Q: The target is an antibiotic biosynthesis monooxygenase from Pseudoxanthomonas: MRSVLAFNGHTVTSGPRTFGFGTKDFPPMYLPVAPLSTTYSYGLATFIKVHAGARDAFVEVLSEVASVACQSPGCLEYIISRVPNDPDGVFVTEFWRNFDDQRGALQLPAITALIERCAPLIDYYDQKPLEPVA

The starting minibinder is: MVEIELDGVIFRIAFDGAGLLPIIQSFVDEYHEEILKDVSPYDLVFRVKLLPPEGDPNKKSAIVDLNGYLFLITRYSDGNVEVEELEEQ

The predicted pose of the binder on its target:
Amino acid sequence: MRSVLAFNGHTVTSGPRTFGFGTKDFPPMYLPVAPLSTTYSYGLATFIKVHAGARDAFVEVLSEVASVACQSPGCLEYIISRVPNDPDGVFVTEFWRNFDDQRGALQLPAITALIERCAPLIDYYDQKPLEPVA
Amino acid sequence: MVEIELDGVIFRIAFDGAGLLPIIQSFVDEYHEEILKDVSPYDLVFRVKLLPPEGDPNKKSAIVDLNGYLFLITRYSDGNVEVEELEEQ
């Protein structure tokens, strides 16, 4: 199968068929086919407790992390949530195509710089890997 | 590359940037590969407690609990990293 992409042209009829509908548009993914985004094997759940009063500042910096990380081809979701009833709690849910893509994103200089800005605001964090099934 | 010796075992951490959190992650991954190799990646659970910088701005430290194994990891501004395994209480 080659990602036959944008063969949105219809084949003609019982007469001679012309695949020229597909024209020269072979390779590409004209739909957001990307989806590798619909199949992923690696998730992370991270609970972060920040110092009292630091949550808004932390979320602001972490939102920049999320924005940069999800420009990576393997990042499917990066969701930052405030924890209800815990004014210092933040929960991060990440889903990635695979482990190596997530670790590669952590090595990006822009990410490491932003994470270093987060560190003074963090009291502690817990991280658990996830295996997505649905 | 940063090398760390812990109890006679040399860990080679492939990250040499300045940030403490990426170094912690690299150490966790290397410890898993070298010491906890029979543990599935889906069973690795860890907590990191970032310690206040006790008056030394050139020193960043954290306590890491990896599946019950405790480590004190210290990163210095010159790039050196120290890891000490702590005893259970």

A: All the structures and binding outcomes here are computer predictions, not measurements.

Q: The first candidate carries F46M, in the binder's third strand. F46 packs against the target's Y125 and Q127 and forms a backbone hydrogen bond with Q127. What happens?

A: The mutation is computed to be favorable, so this candidate becomes the parent, the best design so far and the basis for further mutations. M46 keeps the backbone bond but gives up the packing. The pose shifts, bringing binder P22 against target E116 and binder Y42 against target S41. A flexible side chain may let the binder settle better than the rigid ring does.

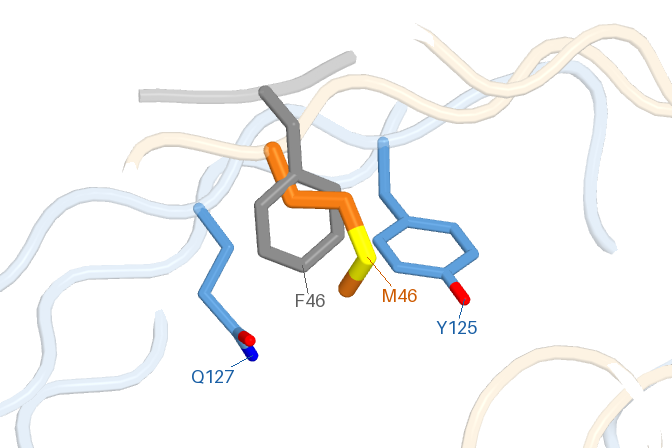
F46M beside target Y125 and Q127, with the old side chain in gray, the new one in orange and target residues in blue. Dashes in these pictures mark polar contacts in a single prediction; some don't hold up in repeat predictions, and the text doesn't count them.

Q: P22, in the binder's first helix, rests on the target's T112 and E116. What does P22H do?

A: It is computed to be neutral, and the parent stays. H22 still lies against T112, and its backbone hydrogen-bonds to E116. Unlike proline, histidine has a backbone NH to donate, but the new bond may only make up for lost packing.

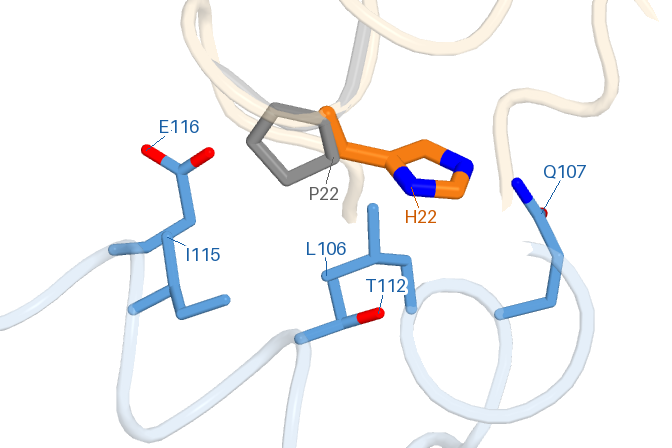
P22H with target L106, Q107, T112, I115 and E116.

Q: Suppose P22H comes with P41I. Besides P22's contacts with T112 and E116, that involves a binder loop proline lying against the target's F99.

A: This pair is computed to be unfavorable. The binder sits differently, with H22 on target L106 and I41 only grazing target K128. Since P22H alone is tolerated, suspicion falls on P41I or on the combination.

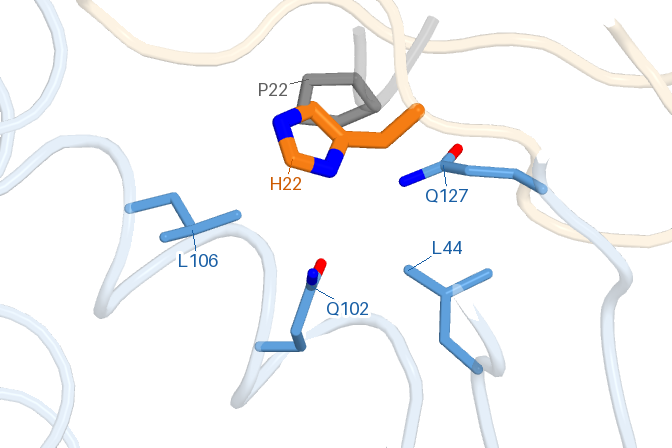
P22H near target L44, Q102, L106 and Q127, with the old binder laid onto the new pose.

Q: V45, in the loop before the binder's third strand, only brushes the target's Q127, K128 and P129. How does V45D fare?

A: The computed result is essentially unchanged, so the parent keeps valine. D45 forms a salt bridge with K128 in a shifted pose. The charges match, but a surface ion pair may gain little over the same groups' interactions with water.

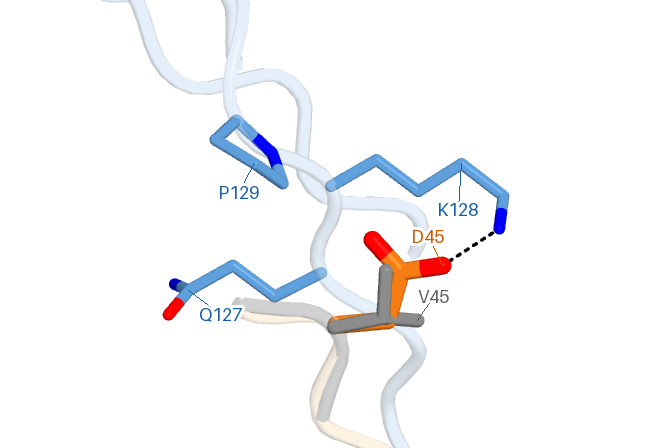
V45D near target Q127, K128 and P129, with the old binder laid onto the new pose.

Q: And P41I alone, replacing the binder proline that touches target F99?

A: On its own it is computed to be strongly unfavorable, and no reliable pose emerges. Proline restricts the backbone, so it may be holding this parent's loop in shape, though there are no new contacts to check that against.

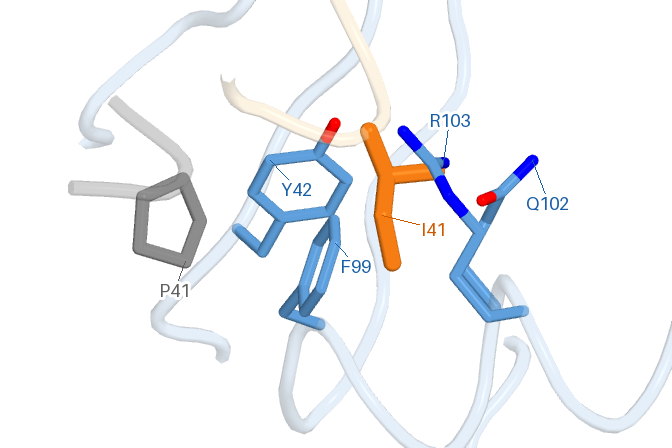
P41I near target Y42, F99, Q102 and R103, with the variant laid onto the earlier design's pose.

Q: N80, in the binder's sixth strand, has no lasting contact with the target. What about N80T?

A: That is computed to make no real difference. The pose shifts and T80 just reaches the target's F7, apparently too lightly to matter.

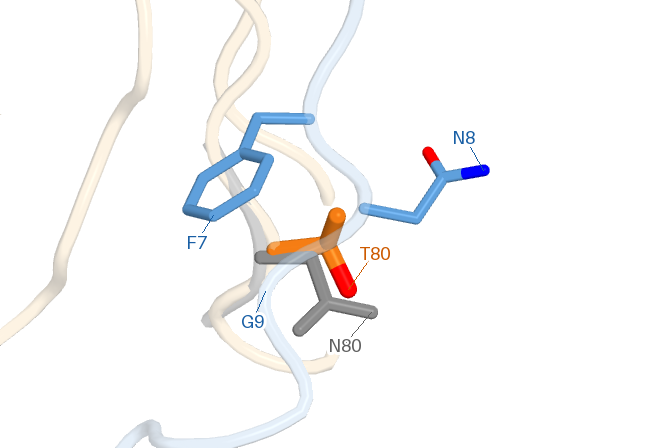
N80T near target F7, N8 and G9, with the old binder laid onto the new pose.

Q: In the binder's third strand, V48 packs against target Y125, and their backbones are hydrogen-bonded. What comes of V48W?

A: A large loss: it is computed to be highly unfavorable, and the binder cannot be placed with confidence. Valine is compact and suits a strand. Tryptophan probably lacks room here and would push the paired backbones apart.

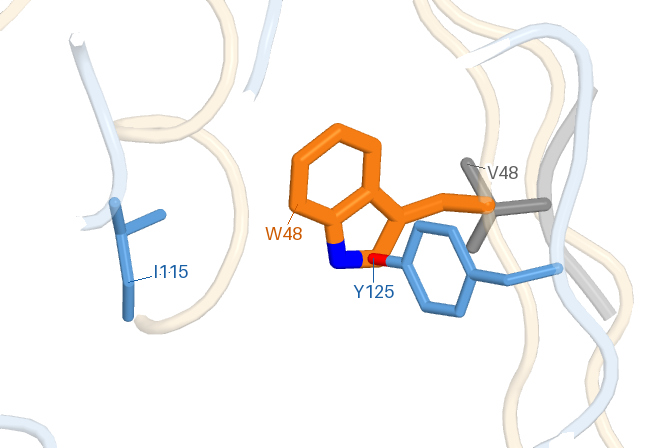
V48W near target I115 and Y125, with the variant laid onto the earlier design's pose.

Q: The next candidate combines Q25N and P41I. Q25, in the binder's first helix, touches target L106, while P41 touches target F99.

A: Together they are computed to be very unfavorable. In a different pose, N25 meets target R103 and I41 only skims target P129. P41I alone already does comparable harm, so this says little about Q25N.

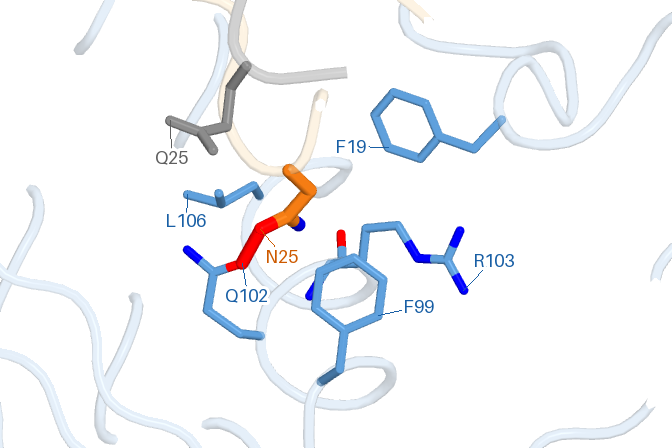
Q25N near target F19, F99, Q102, R103 and L106, with the old binder laid onto the new pose.

Q: The binder's loop residue Y42 hydrogen-bonds to the backbone of target S41 and packs against the target's S41, Y42, L130 and E131. What does Y42W bring?

A: It is computed to be about even with the parent, which stays. W42 loses S41 but covers the target's Y42, P129, L130 and E131. Elsewhere, binder L20, Q25 and M46 gain contacts, while binder P22 leaves target E116 and binder P41 leaves target F99. The site seems to accept either aromatic ring, with gains and losses cancelling.

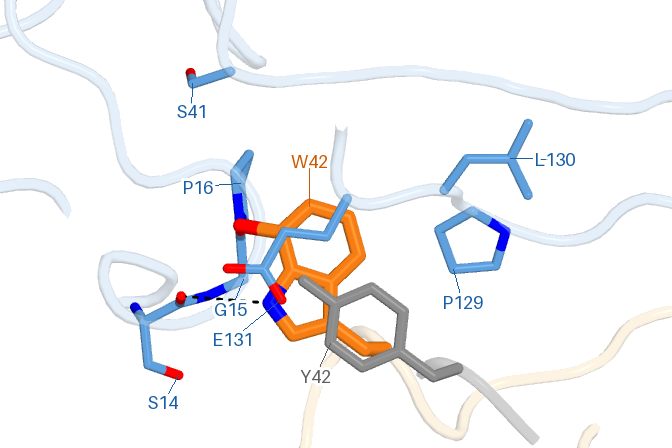
Y42W with target S14, G15, P16, S41, P129, L130 and E131.

Q: Now L21S with R47Y. The binder's helical L21 packs against target I115 and A119, and its strand residue R47 lies against target D126, forming a salt bridge.

A: The combination is computed to be markedly unfavorable. S21 makes only glancing contact with target I115 and E116. Y47 lies on target Y124 and D126, without the salt bridge. Binder L20 and Q25 gain contacts, evidently too little to compensate. Losing either the hydrophobic packing or the charge pair could be responsible.

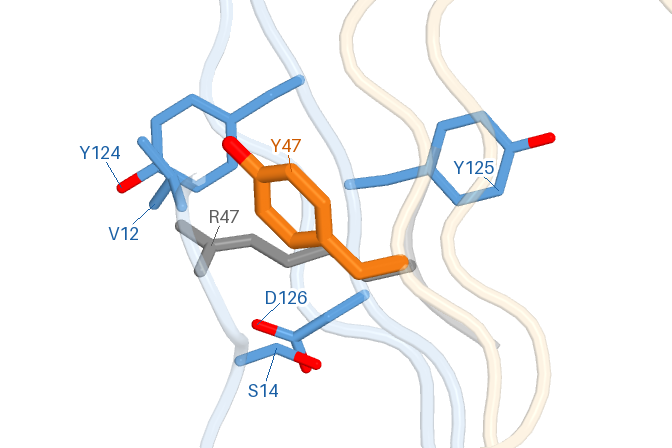
R47Y near target V12, S14, Y124, Y125 and D126, with the old binder laid onto the new pose.

Q: What about D29E plus V45A? D29, in the binder's first helix, forms a salt bridge with target R103, and V45 lightly touches target Q127, K128 and P129.

A: This candidate is computed to be strongly unfavorable. The binder takes another pose, in which neither new residue keeps hold of the target. Glutamate preserves the charge, but its extra length may spoil the pairing with R103. A contribution from V45A cannot be excluded.

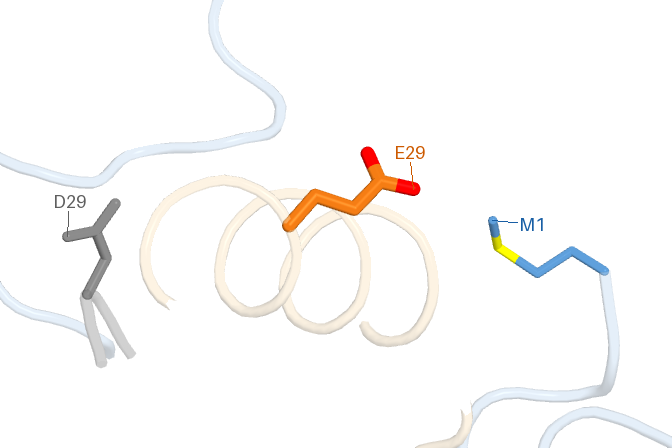
D29E near target M1, with the old binder laid onto the new pose.

Q: Another pairs P41E with L50S. P41 rests on target F99. L50, in the binder's third strand, packs against target I122 and has a backbone hydrogen bond with target D123.

A: They are computed to be highly unfavorable, leaving no dependable pose. Both put polar groups against hydrophobic target residues, a plausible cost, but their effects cannot be separated.

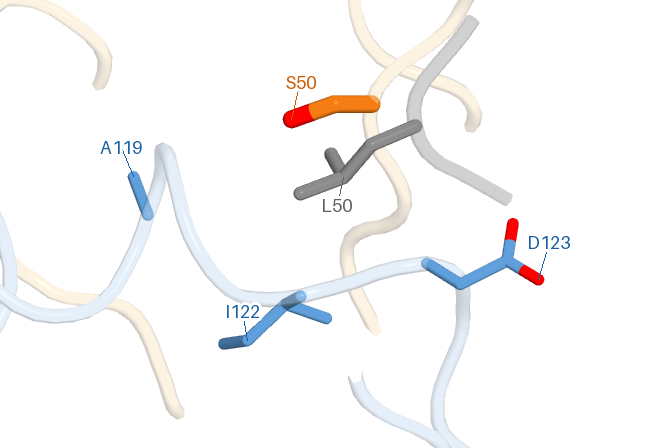
L50S near target A119, I122 and D123, with the variant laid onto the earlier design's pose.

Q: What happens with P41I and V45D together, replacing the binder proline on target F99 and the valine that brushes target Q127, K128 and P129?

A: The pair is computed to be favorable and becomes the new parent. I41 packs against the target's Y42 and F99, and D45 forms its salt bridge with K128. As the pose shifts, binder F15 reaches target Q107 and binder D29 packs against target R103, while binder P22 leaves target E116. Neither mutation helps alone. Perhaps the salt bridge anchors a loop freed of its proline, letting isoleucine settle against the aromatic rings.

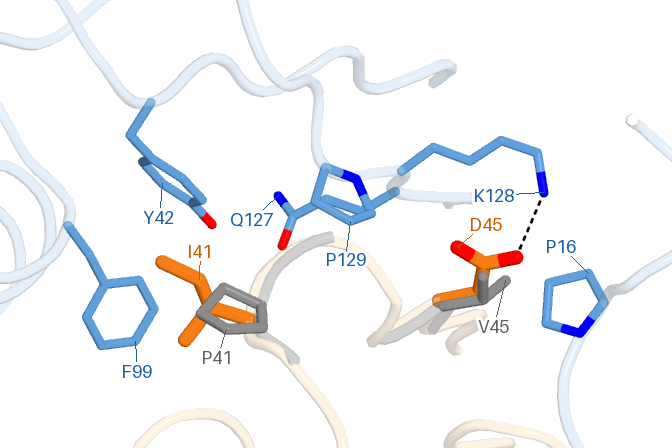
P41I and V45D near target P16, Y42, F99, Q127, K128 and P129, with the old binder laid onto the new pose.

Q: In this parent, the binder's Q25 lies against target R103 and L106. How does Q25N do alone?

A: It is computed to be sharply unfavorable. N25 scarcely reaches target F99 and R103. The binder shifts, gaining contacts through its D16, G17 and A18, but losing the contact of its F15 with target Q107 and the salt bridge from its D29 to target R103. Glutamine's extra methylene probably provides the reach that seats this helix, and asparagine is also less suited to helices.

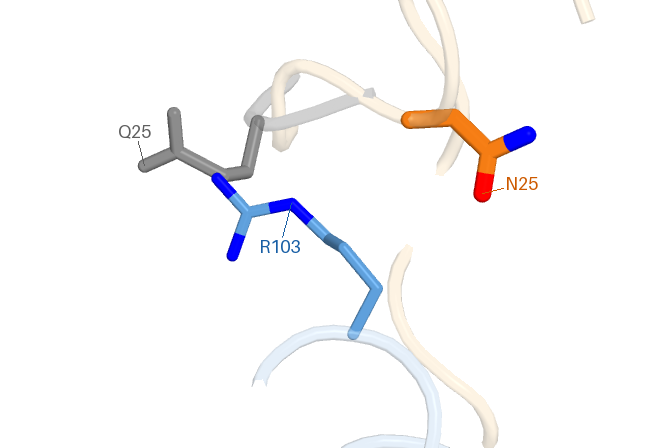
Q25N near target R103, with the old binder laid onto the new pose.

Q: G55 in a binder loop and L70 in its fifth strand both lack steady target contacts. What do G55S and L70R do?

A: They are computed to be unfavorable. Neither new residue engages the target, so contacts do not explain the loss. An effect on the binder's own fold is possible.

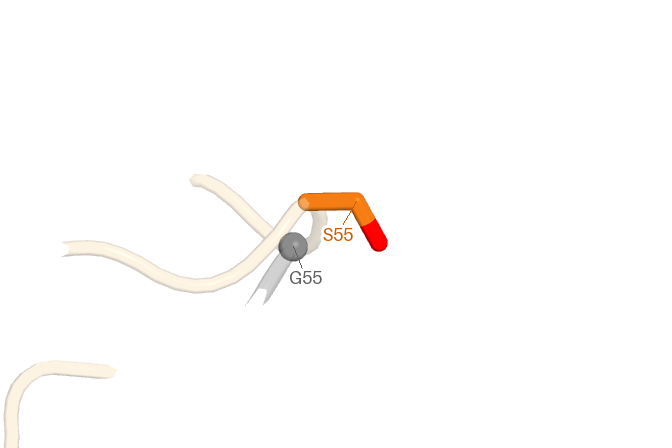
G55S with the old binder laid onto the new pose and no target residue close enough to draw.

Q: The binder's I41 sits against the target's Y42 and F99. What does I41W change?

A: The swap is computed to be unfavorable. W41 touches the same residues, but the pose shifts and the binder's Y42 loses contact with the target's Y42. The larger ring may crowd out its neighbor.

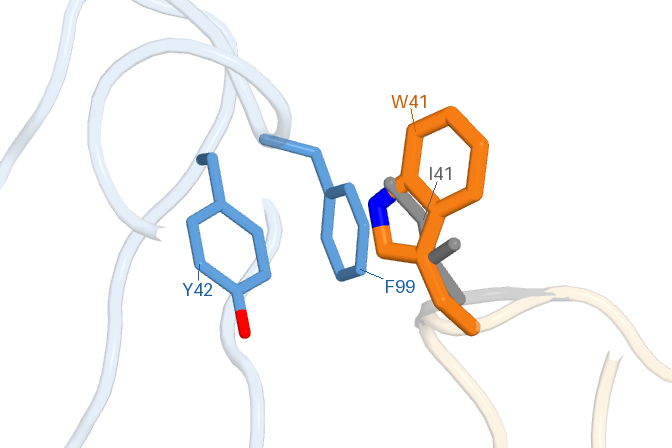
I41W with target Y42 and F99.

Q: How about A14K, at a binder loop position with no persistent target contact?

A: Its computed effect is neutral, and the parent stands. K14 finds no partner either. Neighboring F15 slips off target Q107, suggesting that this contact is dispensable.

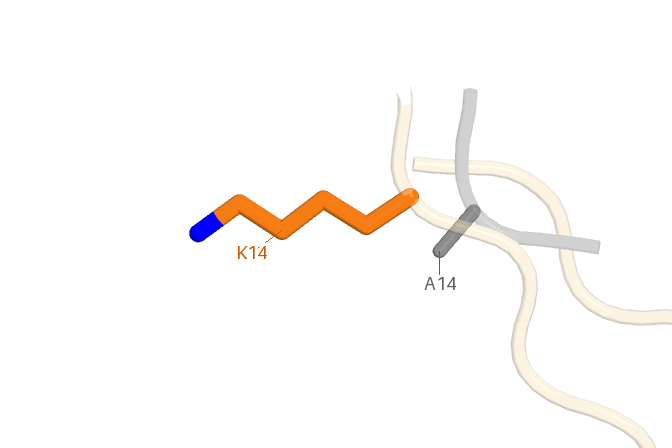
A14K, with no target residue close enough to draw.

Q: And D7E, where the binder's loop aspartate has no stable hold on the target?

A: Again the candidate is computed to be level with the parent, which is retained. The pose shifts, but E7 keeps the same charge and makes no steady contact.

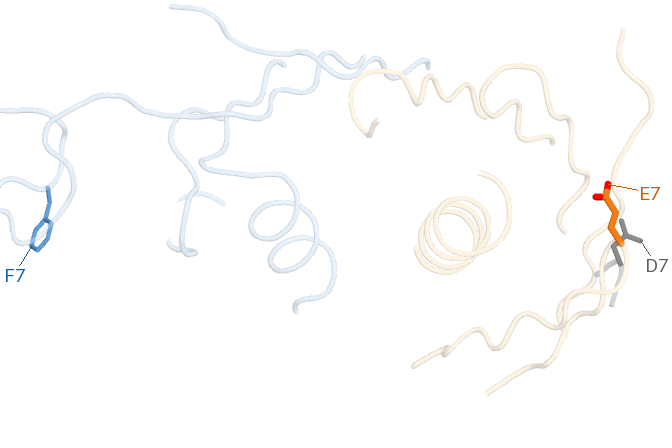
D7E near target F7.

Q: Which design comes out best overall?

A: The one carrying F46M, P41I and V45D, which is computed to be far more favorable than the start and has a confidently predicted interface: MVEIELDGVIFRIAFDGAGLLPIIQSFVDEYHEEILKDVSIYDLDMRVKLLPPEGDPNKKSAIVDLNGYLFLITRYSDGNVEVEELEEQ

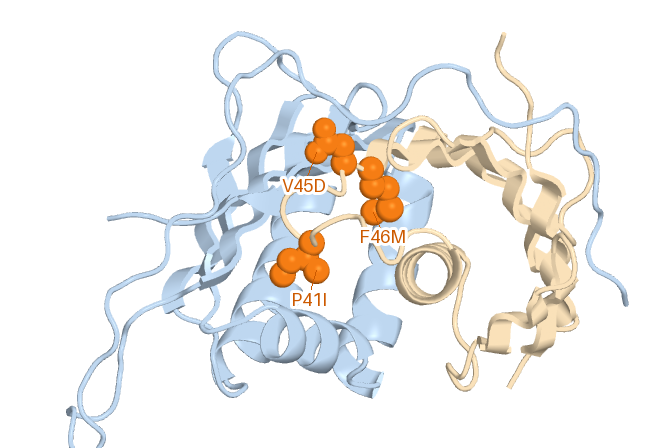
The final complex, with the target in pale blue, the binder in pale orange and side chains that differ from the start as orange spheres.

Q: What does this target want from a binder?

A: The predictions favor a strand whose backbone pairs with the target's, here binder M46, V48 and L50 with target Q127, Y125 and D123. Methionine is preferred to phenylalanine at 46, and compact valine to tryptophan at 48. Between them, binder R47 and K49 offer positive charge to target D126 and D123, although only K49 forms a salt bridge in the final model.

Alongside, the models place leucines at binder 21 and 50 over the target's hydrophobic I115, A119, I122 and Y125. The binder's helix does best with glutamine at 25, reaching target R103 and L106, and its D29 pairs with R103. In the binder's loop, the predictions favor isoleucine at 41 against target Y42 and F99, but only together with aspartate at 45 facing target K128. An aromatic ring at binder 42 covers target L130 and E131.

They disfavor tryptophan at binder 41 or 48 and a shorter side chain at 25. Serine at 21 or 50, glutamate at 29 or 41 and tyrosine at 47 also call for caution, though each appears only in an unfavorable pair.